Q: What is the target, and where does the binder sit?

A: The target is a bacterial protein containing a putative Se/S carrier protein-like domain. The site combines a helical patch, neighbouring strands and loops near both ends of the chain. All structures and outcomes here are computed, with no binder made or tested.

Q: The target sequence is: MGRTAPPEVVLIFRGTHQVMSAEKNLKRAGVPMRLIPVPRRLTSDCGLAIRISHPDRDLARKVLSRARIIPRSVHILLDQEEYEEVPF

The starting nanobody is: EVQLVESGGGVVQPGGSLRLSCAASGFTVSSYGMSWVRQAPGKGPEWVSSILLKSGTPLYADSVKGRFTISRDNSKNTLYLQMNSLRPEDTALYYCAKETYGKPYGDYSSQGTLVTVSS

Structure prediction before any mutation:
Amino acid sequence: MGRTAPPEVVLIFRGTHQVMSAEKNLKRAGVPMRLIPVPRRLTSDCGLAIRISHPDRDLARKVLSRARIIPRSVHILLDQEEYEEVPF
Amino acid sequence: EVQLVESGGGVVQPGGSLRLSCAASGFTVSSYGMSWVRQAPGKGPEWVSSILLKSGTPLYADSVKGRFTISRDNSKNTLYLQMNSLRPEDTALYYCAKETYGKPYGDYSSQGTLVTVSS
């Protein structure tokens, strides 16, 4: 079997302002991240979410908590586009 | 009081195998996501592996995928890490962690178990 990248983690926020604030804080702290469209499997709401890799969860949590930005939910992408919610 | 006690570390040659154990008390291992984390000399903590609560899906860092296997034995309330094909870069202090809100890799309050891979 070929090697695979680290598992992806998707952070869902309560609105656009929160997402933009989270992006600003993560970028300022040097946490690798990308804005993505909210995966439709996770919510019917349109908008943006943040994708990071699993090894960066703890740093991302520390950065966002310091800024008092608490995601609505955190999900790990499993094989075949399935997600499992995990603690922030 | 939550406690995690790691064991099974030691000195092995490259290509060898070790099985680490993490005995838990004060909580049930099957009720939480669980992880292995390692810290090499002079480096920060590095996530190694997790087992997810709901799906039971094992996750691995790319550097150990195919060589390490995470598992648990609920009757013994114990988490395991089977490490095969060990390399010198796997040398580190290994510890397990219970996943909780605000601490995805848990508190590092345990002593860990040292793995040294050396000729």

How are the variants compared?

A: Each mutates the binder in the best design so far and is judged against that design. Numbering is sequential along each chain, with no antibody scheme.

Q: Binder Pro104 rests against target Arg57, Asp58 and Arg61. How would you describe the impact of Pro104Gln on binding?

A: Strongly negative, in the prediction. The variant has no reliable pose. Proline's rigid ring may shape the binder loop to fit the target helix.

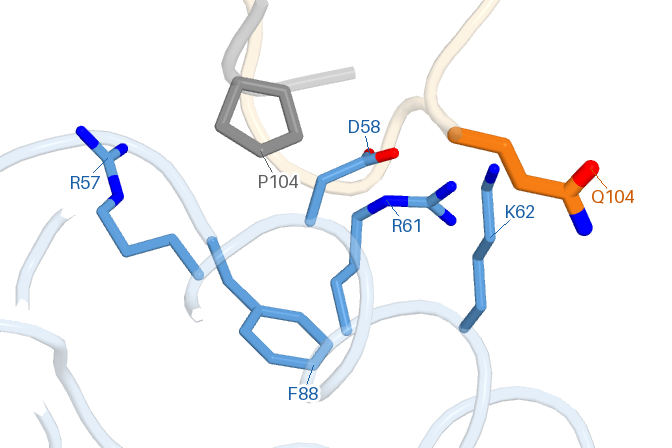
Pro104Gln laid onto the earlier pose, with the old side chain gray, the new one orange, and target residues including Arg57, Asp58 and Arg61 blue. The close-ups each come from a single predicted structure, whose polar contacts are dashed; the discussion ignores those that don't recur across predictions.

Q: Binder Tyr101 lies against target Pro87. Which binds more strongly, Tyr101Val or the best design so far?

A: Neither; they are predicted to be about equivalent, so tyrosine stays. Valine only grazes Pro87, suggesting that the aromatic contact contributes little.

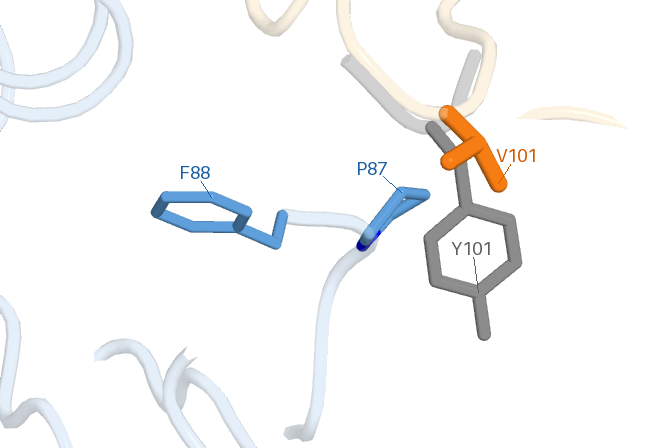
Tyr101Val beside target Pro87 and Phe88.

Q: Binder Leu53 just brushes target Glu84. Does Leu53Asp improve or worsen binding?

A: It worsens predicted binding. The pose is uncertain, but placing one carboxylate near another could cause repulsion.

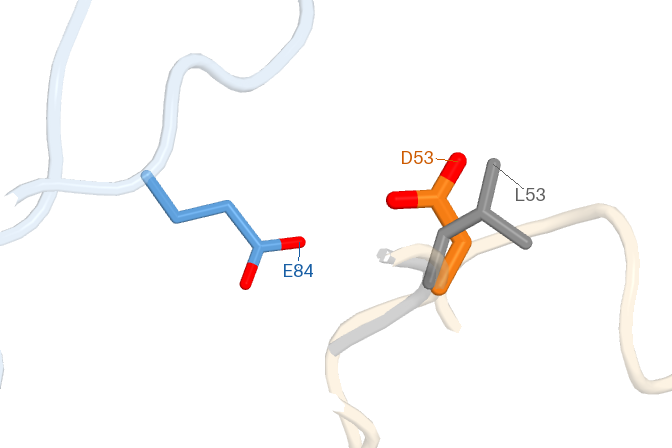
Leu53Asp beside target Glu84.

Q: Binder Glu99 forms a salt bridge with target Arg57. Does Glu99Met improve complementarity?

A: No, modelled binding is far worse. No dependable pose emerges, probably because neutral methionine cannot replace the charge pairing.

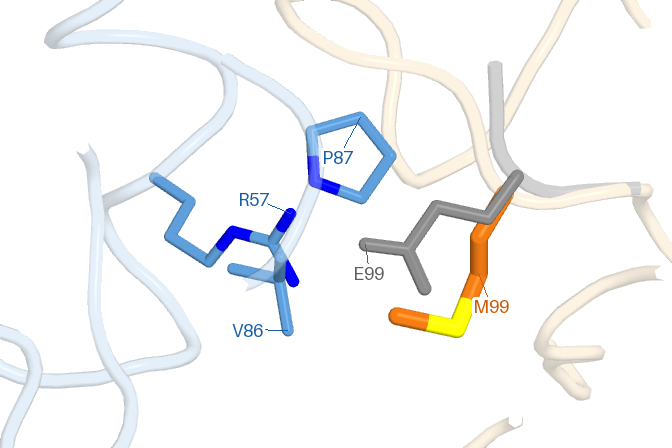
Glu99Met laid onto the earlier pose, near target Arg57, Val86 and Pro87.

Q: Binder Tyr105 hydrogen-bonds to target His54 and packs against it and Asp58. Is complex formation favoured or disfavoured by Tyr105Trp?

A: Favoured, by prediction, and the mutation is carried forward. Tryptophan gives up the hydrogen bonding to His54 but spreads across target His54, Pro55, Arg57 and Asp58. Its broader ring seems to cover this helical surface better.

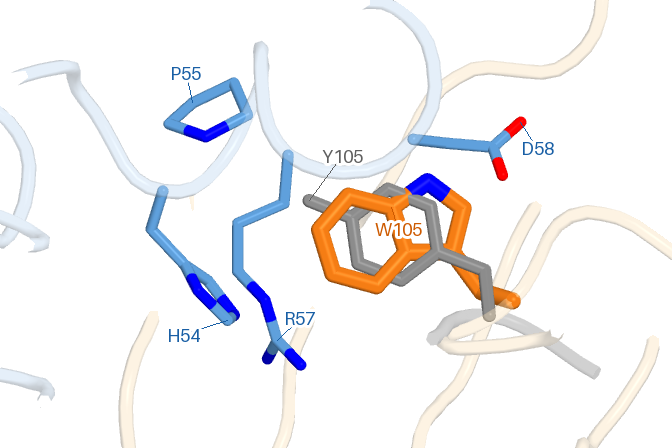
Tyr105Trp with target His54, Pro55, Arg57 and Asp58.

Q: Binder Pro104 now contacts target Asp58 and Arg61. Is Pro104Asp a gain or a loss for binding?

A: A large predicted loss. The binder cannot be placed with confidence. Aspartate removes the ring's constraint and may also repel Asp58.

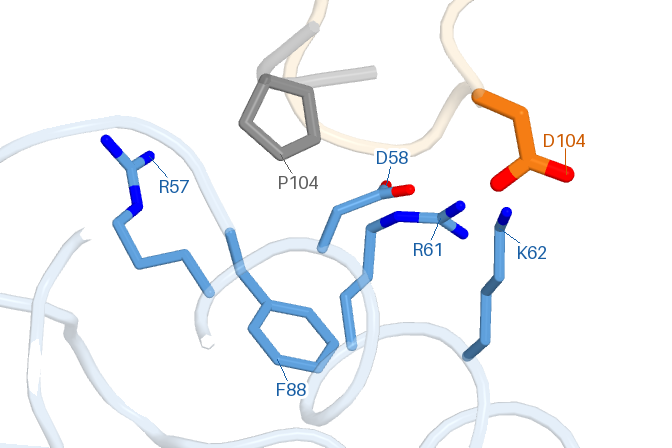
Pro104Asp laid onto the earlier pose, near target Arg57, Asp58 and Arg61.

Q: Binder Thr57 leans on target Leu78, while binder Thr100 skims target Pro87. What is the impact of Thr57Lys with Thr100Glu?

A: Positive, the predictions say, and both are kept. Their own contacts stay the same. Elsewhere, binder Trp47 gains packing with target Pro7 and binder Trp105 a backbone hydrogen bond to target Asp58, while binder Leu59 and Pro104 lose touch with target His54 and Arg61, respectively. Neither mutation can be credited alone.

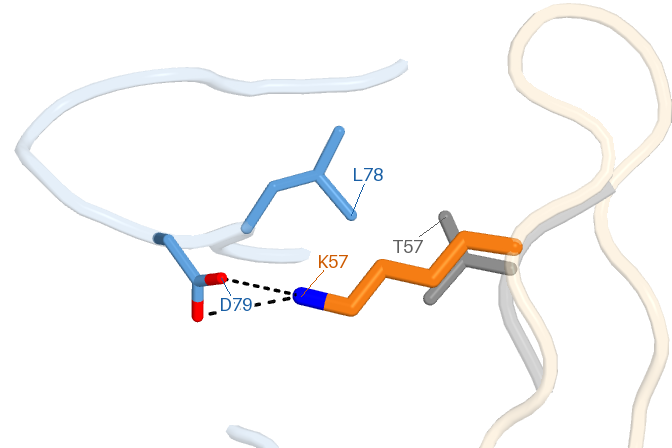
Thr57Lys beside target Leu78 and Asp79.

Q: Binder Trp105 covers target His54, Pro55, Arg57 and Asp58. Rank Trp105Ser against the best design so far: which binds more strongly?

A: The best design so far, by a wide computed margin. Serine makes only a hydrogen bond to Asp58, which apparently cannot compensate for the lost packing.

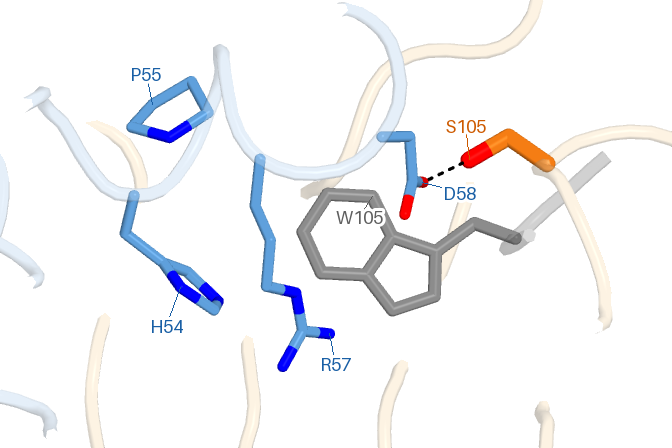
Trp105Ser with target His54, Pro55, Arg57 and Asp58.

Q: Binder Gly102 hydrogen-bonds backbone to backbone with target Phe88, and binder Trp105 lies on the helical patch. Does Gly102Val with Trp105Val improve or worsen binding?

A: The pair greatly worsens expected binding and leaves the pose unresolved. Valine might crowd the loop at 102 or cover too little at 105, but these effects cannot be separated.

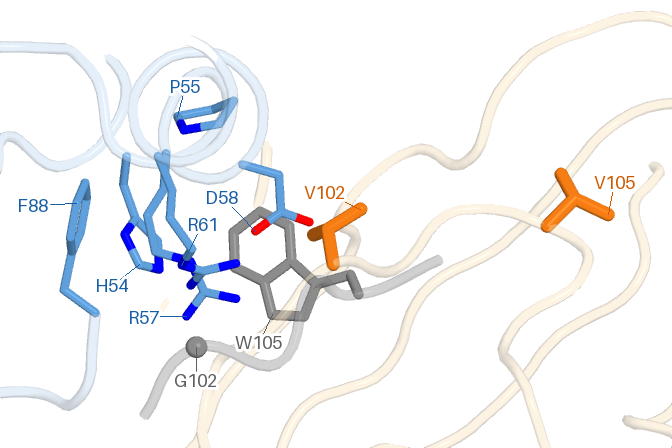
Gly102Val and Trp105Val laid onto the earlier pose, near target His54, Asp58 and Phe88.

Q: Binder Ser55 hydrogen-bonds to target Glu84, and binder Glu99 pairs with target Arg57. Does Ser55Trp with Glu99Met improve the fit?

A: No, predicted binding falls sharply, with no trustworthy pose. Glu99Met was very damaging alone, so this says little about tryptophan at 55.

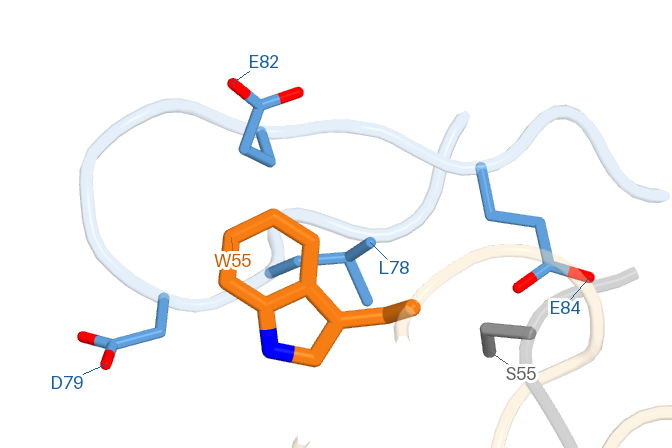
Ser55Trp near target Leu78, Asp79, Glu82 and Glu84.

Q: Binder Lys54 rests on target Glu84 and makes a backbone hydrogen bond to it. Does Lys54Ser favour or disfavour the complex?

A: It is predicted to disfavour it. Both contacts persist, so they do not explain the drop. Losing a positive charge near the glutamate might.

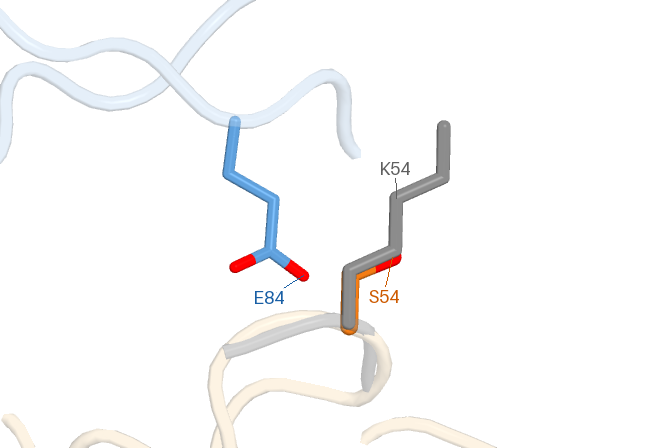
Lys54Ser beside target Glu84.

Q: Binder Pro104 still sits against target Asp58. Is Pro104Leu a gain or a loss?

A: Seemingly a large loss in computed binding. Leucine hardly reaches Asp58, although binder Ser50 gains a hydrogen bond to target His54. With polar, acidic and hydrophobic replacements all faring badly, proline's shape is probably what matters.

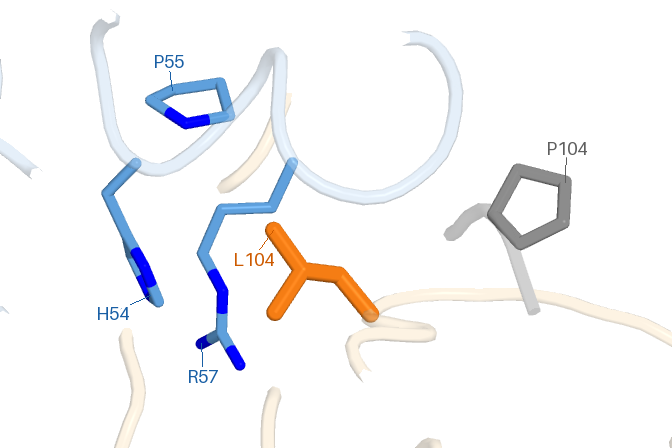
Pro104Leu near target His54, Pro55 and Arg57, with the old binder laid onto the new pose.

Q: Binder Glu100 only grazes target Pro87. How would you describe the impact of Glu100Val?

A: Negative, as modelled. Valine makes the same faint contact, so the contacts offer no explanation.

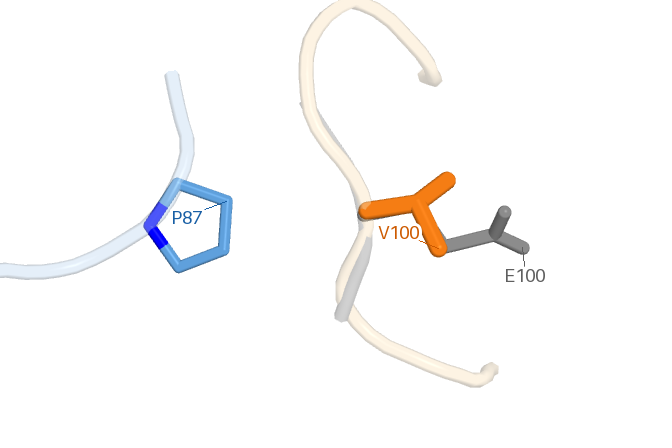
Glu100Val beside target Pro87.

Q: Binder Leu59 nestles against target Pro7 and Ile76, and binder Gly102 bonds to the backbone of target Phe88. How does Leu59Val with Gly102Trp rank against the best design so far?

A: The best design so far is predicted to bind more strongly. Valine keeps both partners, but tryptophan trades the backbone bond for packing against target Ile70. Target Leu78 also meets binder Leu52 instead of Lys57. The lost bond is a plausible cause, though neither mutation is isolated.

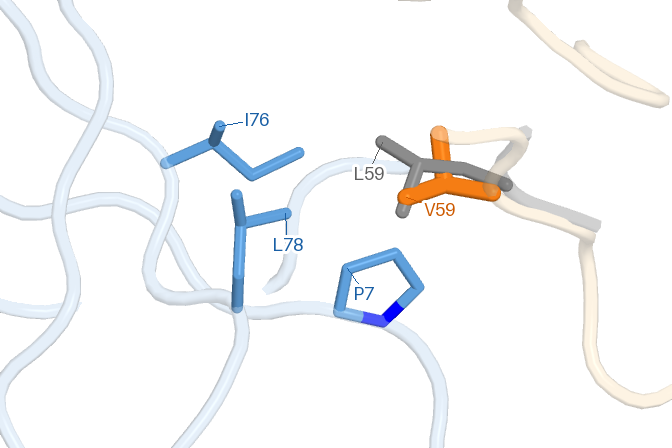
Leu59Val with target Pro7, Ile76 and Leu78.

Q: With binder Leu59 on target Pro7 and Ile76, and binder Glu100 brushing target Pro87, does Leu59His with Glu100Asp improve or worsen binding?

A: It worsens predicted binding severely, and no clear pose results. Polar histidine may suit the hydrophobic patch poorly, but either mutation could be responsible.

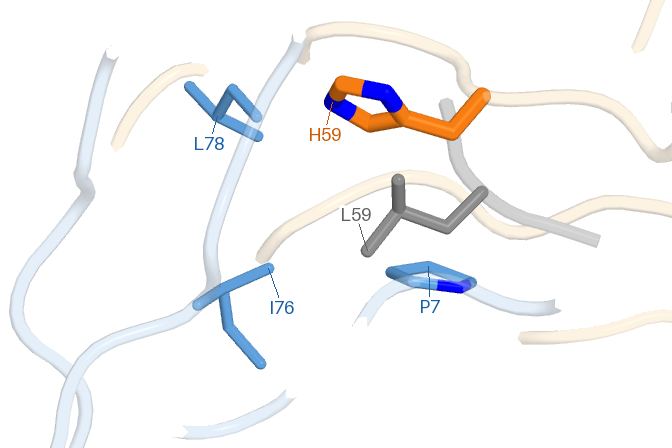
Leu59His with target Pro7, Ile76 and Leu78.

Q: Binder Lys57 lies along target Leu78. Does Lys57Tyr improve complementarity?

A: No, computed binding worsens. Tyrosine still meets Leu78, binder Leu59 gains contact with target His54, and binder Tyr101 shifts from target Pro87 to Phe88. Lysine's charge may be better suited to the neighbourhood of target Asp79, although no salt bridge appears.

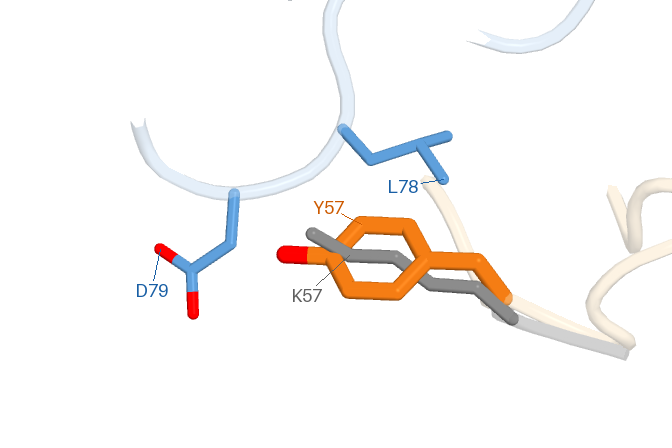
Lys57Tyr beside target Leu78 and Asp79.

Q: Binder Glu100 has just its glancing contact with target Pro87. Is complex formation favoured or disfavoured by Glu100Asp alone?

A: Strongly disfavoured, in the prediction. Aspartate skims target Pro87 and Phe88, and binder Lys103 gains a backbone hydrogen bond to target Arg61, none of which explains the loss. Negative charge alone seems insufficient, so glutamate's length or its effect on loop shape may matter.

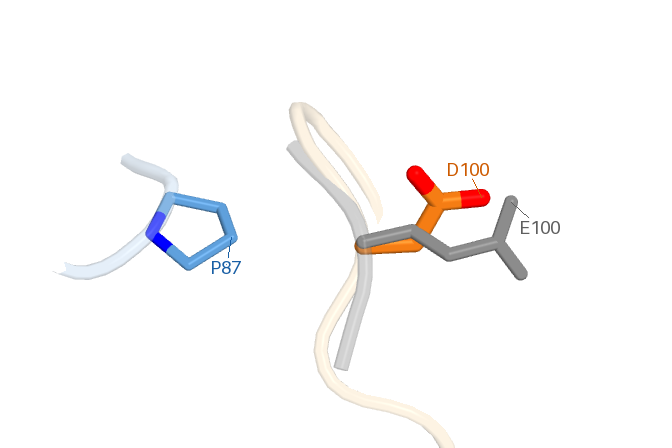
Glu100Asp beside target Pro87.

Q: Binder Leu59 contacts target Pro7 and Ile76. Is Leu59Phe a gain or a loss, in your view?

A: A predicted loss. Phenylalanine keeps Pro7 but exchanges Ile76 for target Leu78, while binder Lys65 gains a hydrogen bond to the backbone of target Thr4. The flat ring probably fits this patch less well than leucine.

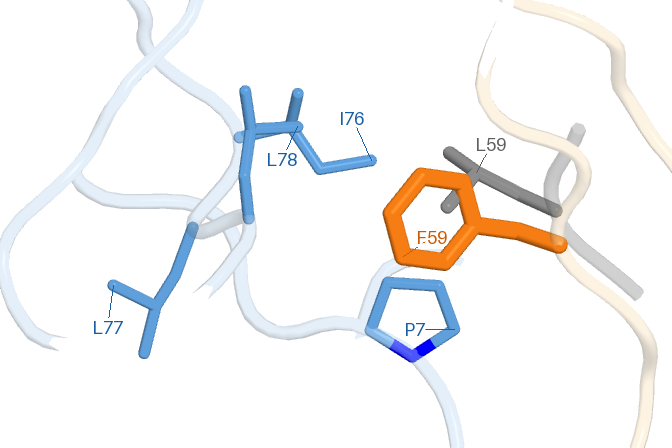
Leu59Phe with target Pro7, Ile76, Leu77 and Leu78.

Q: Binder Lys57 touches target Leu78, and binder Trp105 spans target His54, Pro55, Arg57 and Asp58. What is the impact of Lys57Thr with Trp105Tyr?

A: Negative for expected binding. Threonine retains Leu78, and tyrosine hydrogen-bonds to His54 and Arg57 but loses Pro55. This agrees with the earlier preference for tryptophan, though the share due to position 57 is unknown.

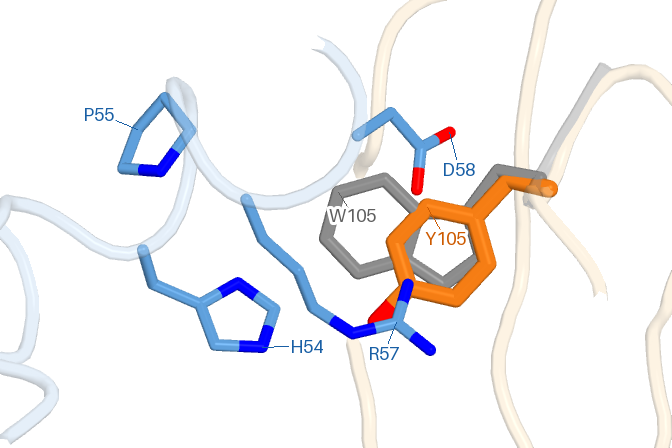
Trp105Tyr with target His54, Pro55, Arg57 and Asp58.

Q: Which design is best overall?

A: The one carrying Thr57Lys, Thr100Glu and Tyr105Trp. It is predicted to bind far better than the start, with moderate confidence in its interface.

Its sequence is: EVQLVESGGGVVQPGGSLRLSCAASGFTVSSYGMSWVRQAPGKGPEWVSSILLKSGKPLYADSVKGRFTISRDNSKNTLYLQMNSLRPEDTALYYCAKEEYGKPWGDYSSQGTLVTVSS

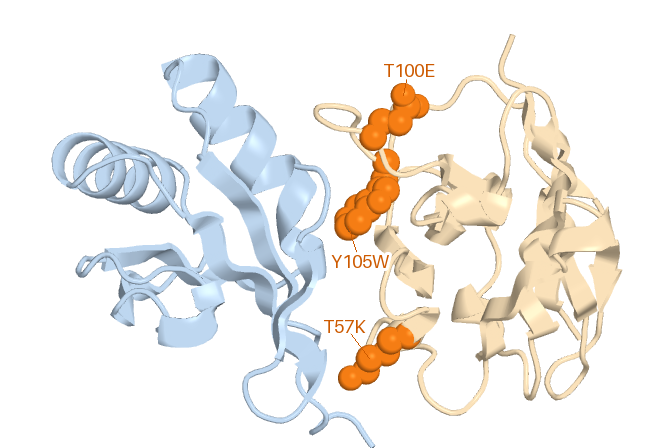
The final complex, with the target pale blue, the binder pale orange and side chains that differ from the start as orange spheres.

Q: What does this target want from a binder?

A: At the target's helical patch, the predictions favour a broad tryptophan at binder position 105, a rigid proline at 104, and glutamate at 99 to pair with target Arg57. In the same binder loop, they prefer glutamate at 100 to valine or aspartate, despite its minimal contact, whereas 101 tolerates valine. Glycine at 102, bonded to the backbone of target Phe88, looks worth keeping, though it changes only in paired mutations.

Along the target's strands, they favour leucine at binder position 59, against target Pro7 and Ile76, and lysines at 54 and 57, beside target Glu84 and Leu78.

They argue against replacing binder Pro104, shrinking Trp105, neutralising Glu99 or shortening Glu100, and against aspartate at 53, tyrosine at 57 or phenylalanine at 59.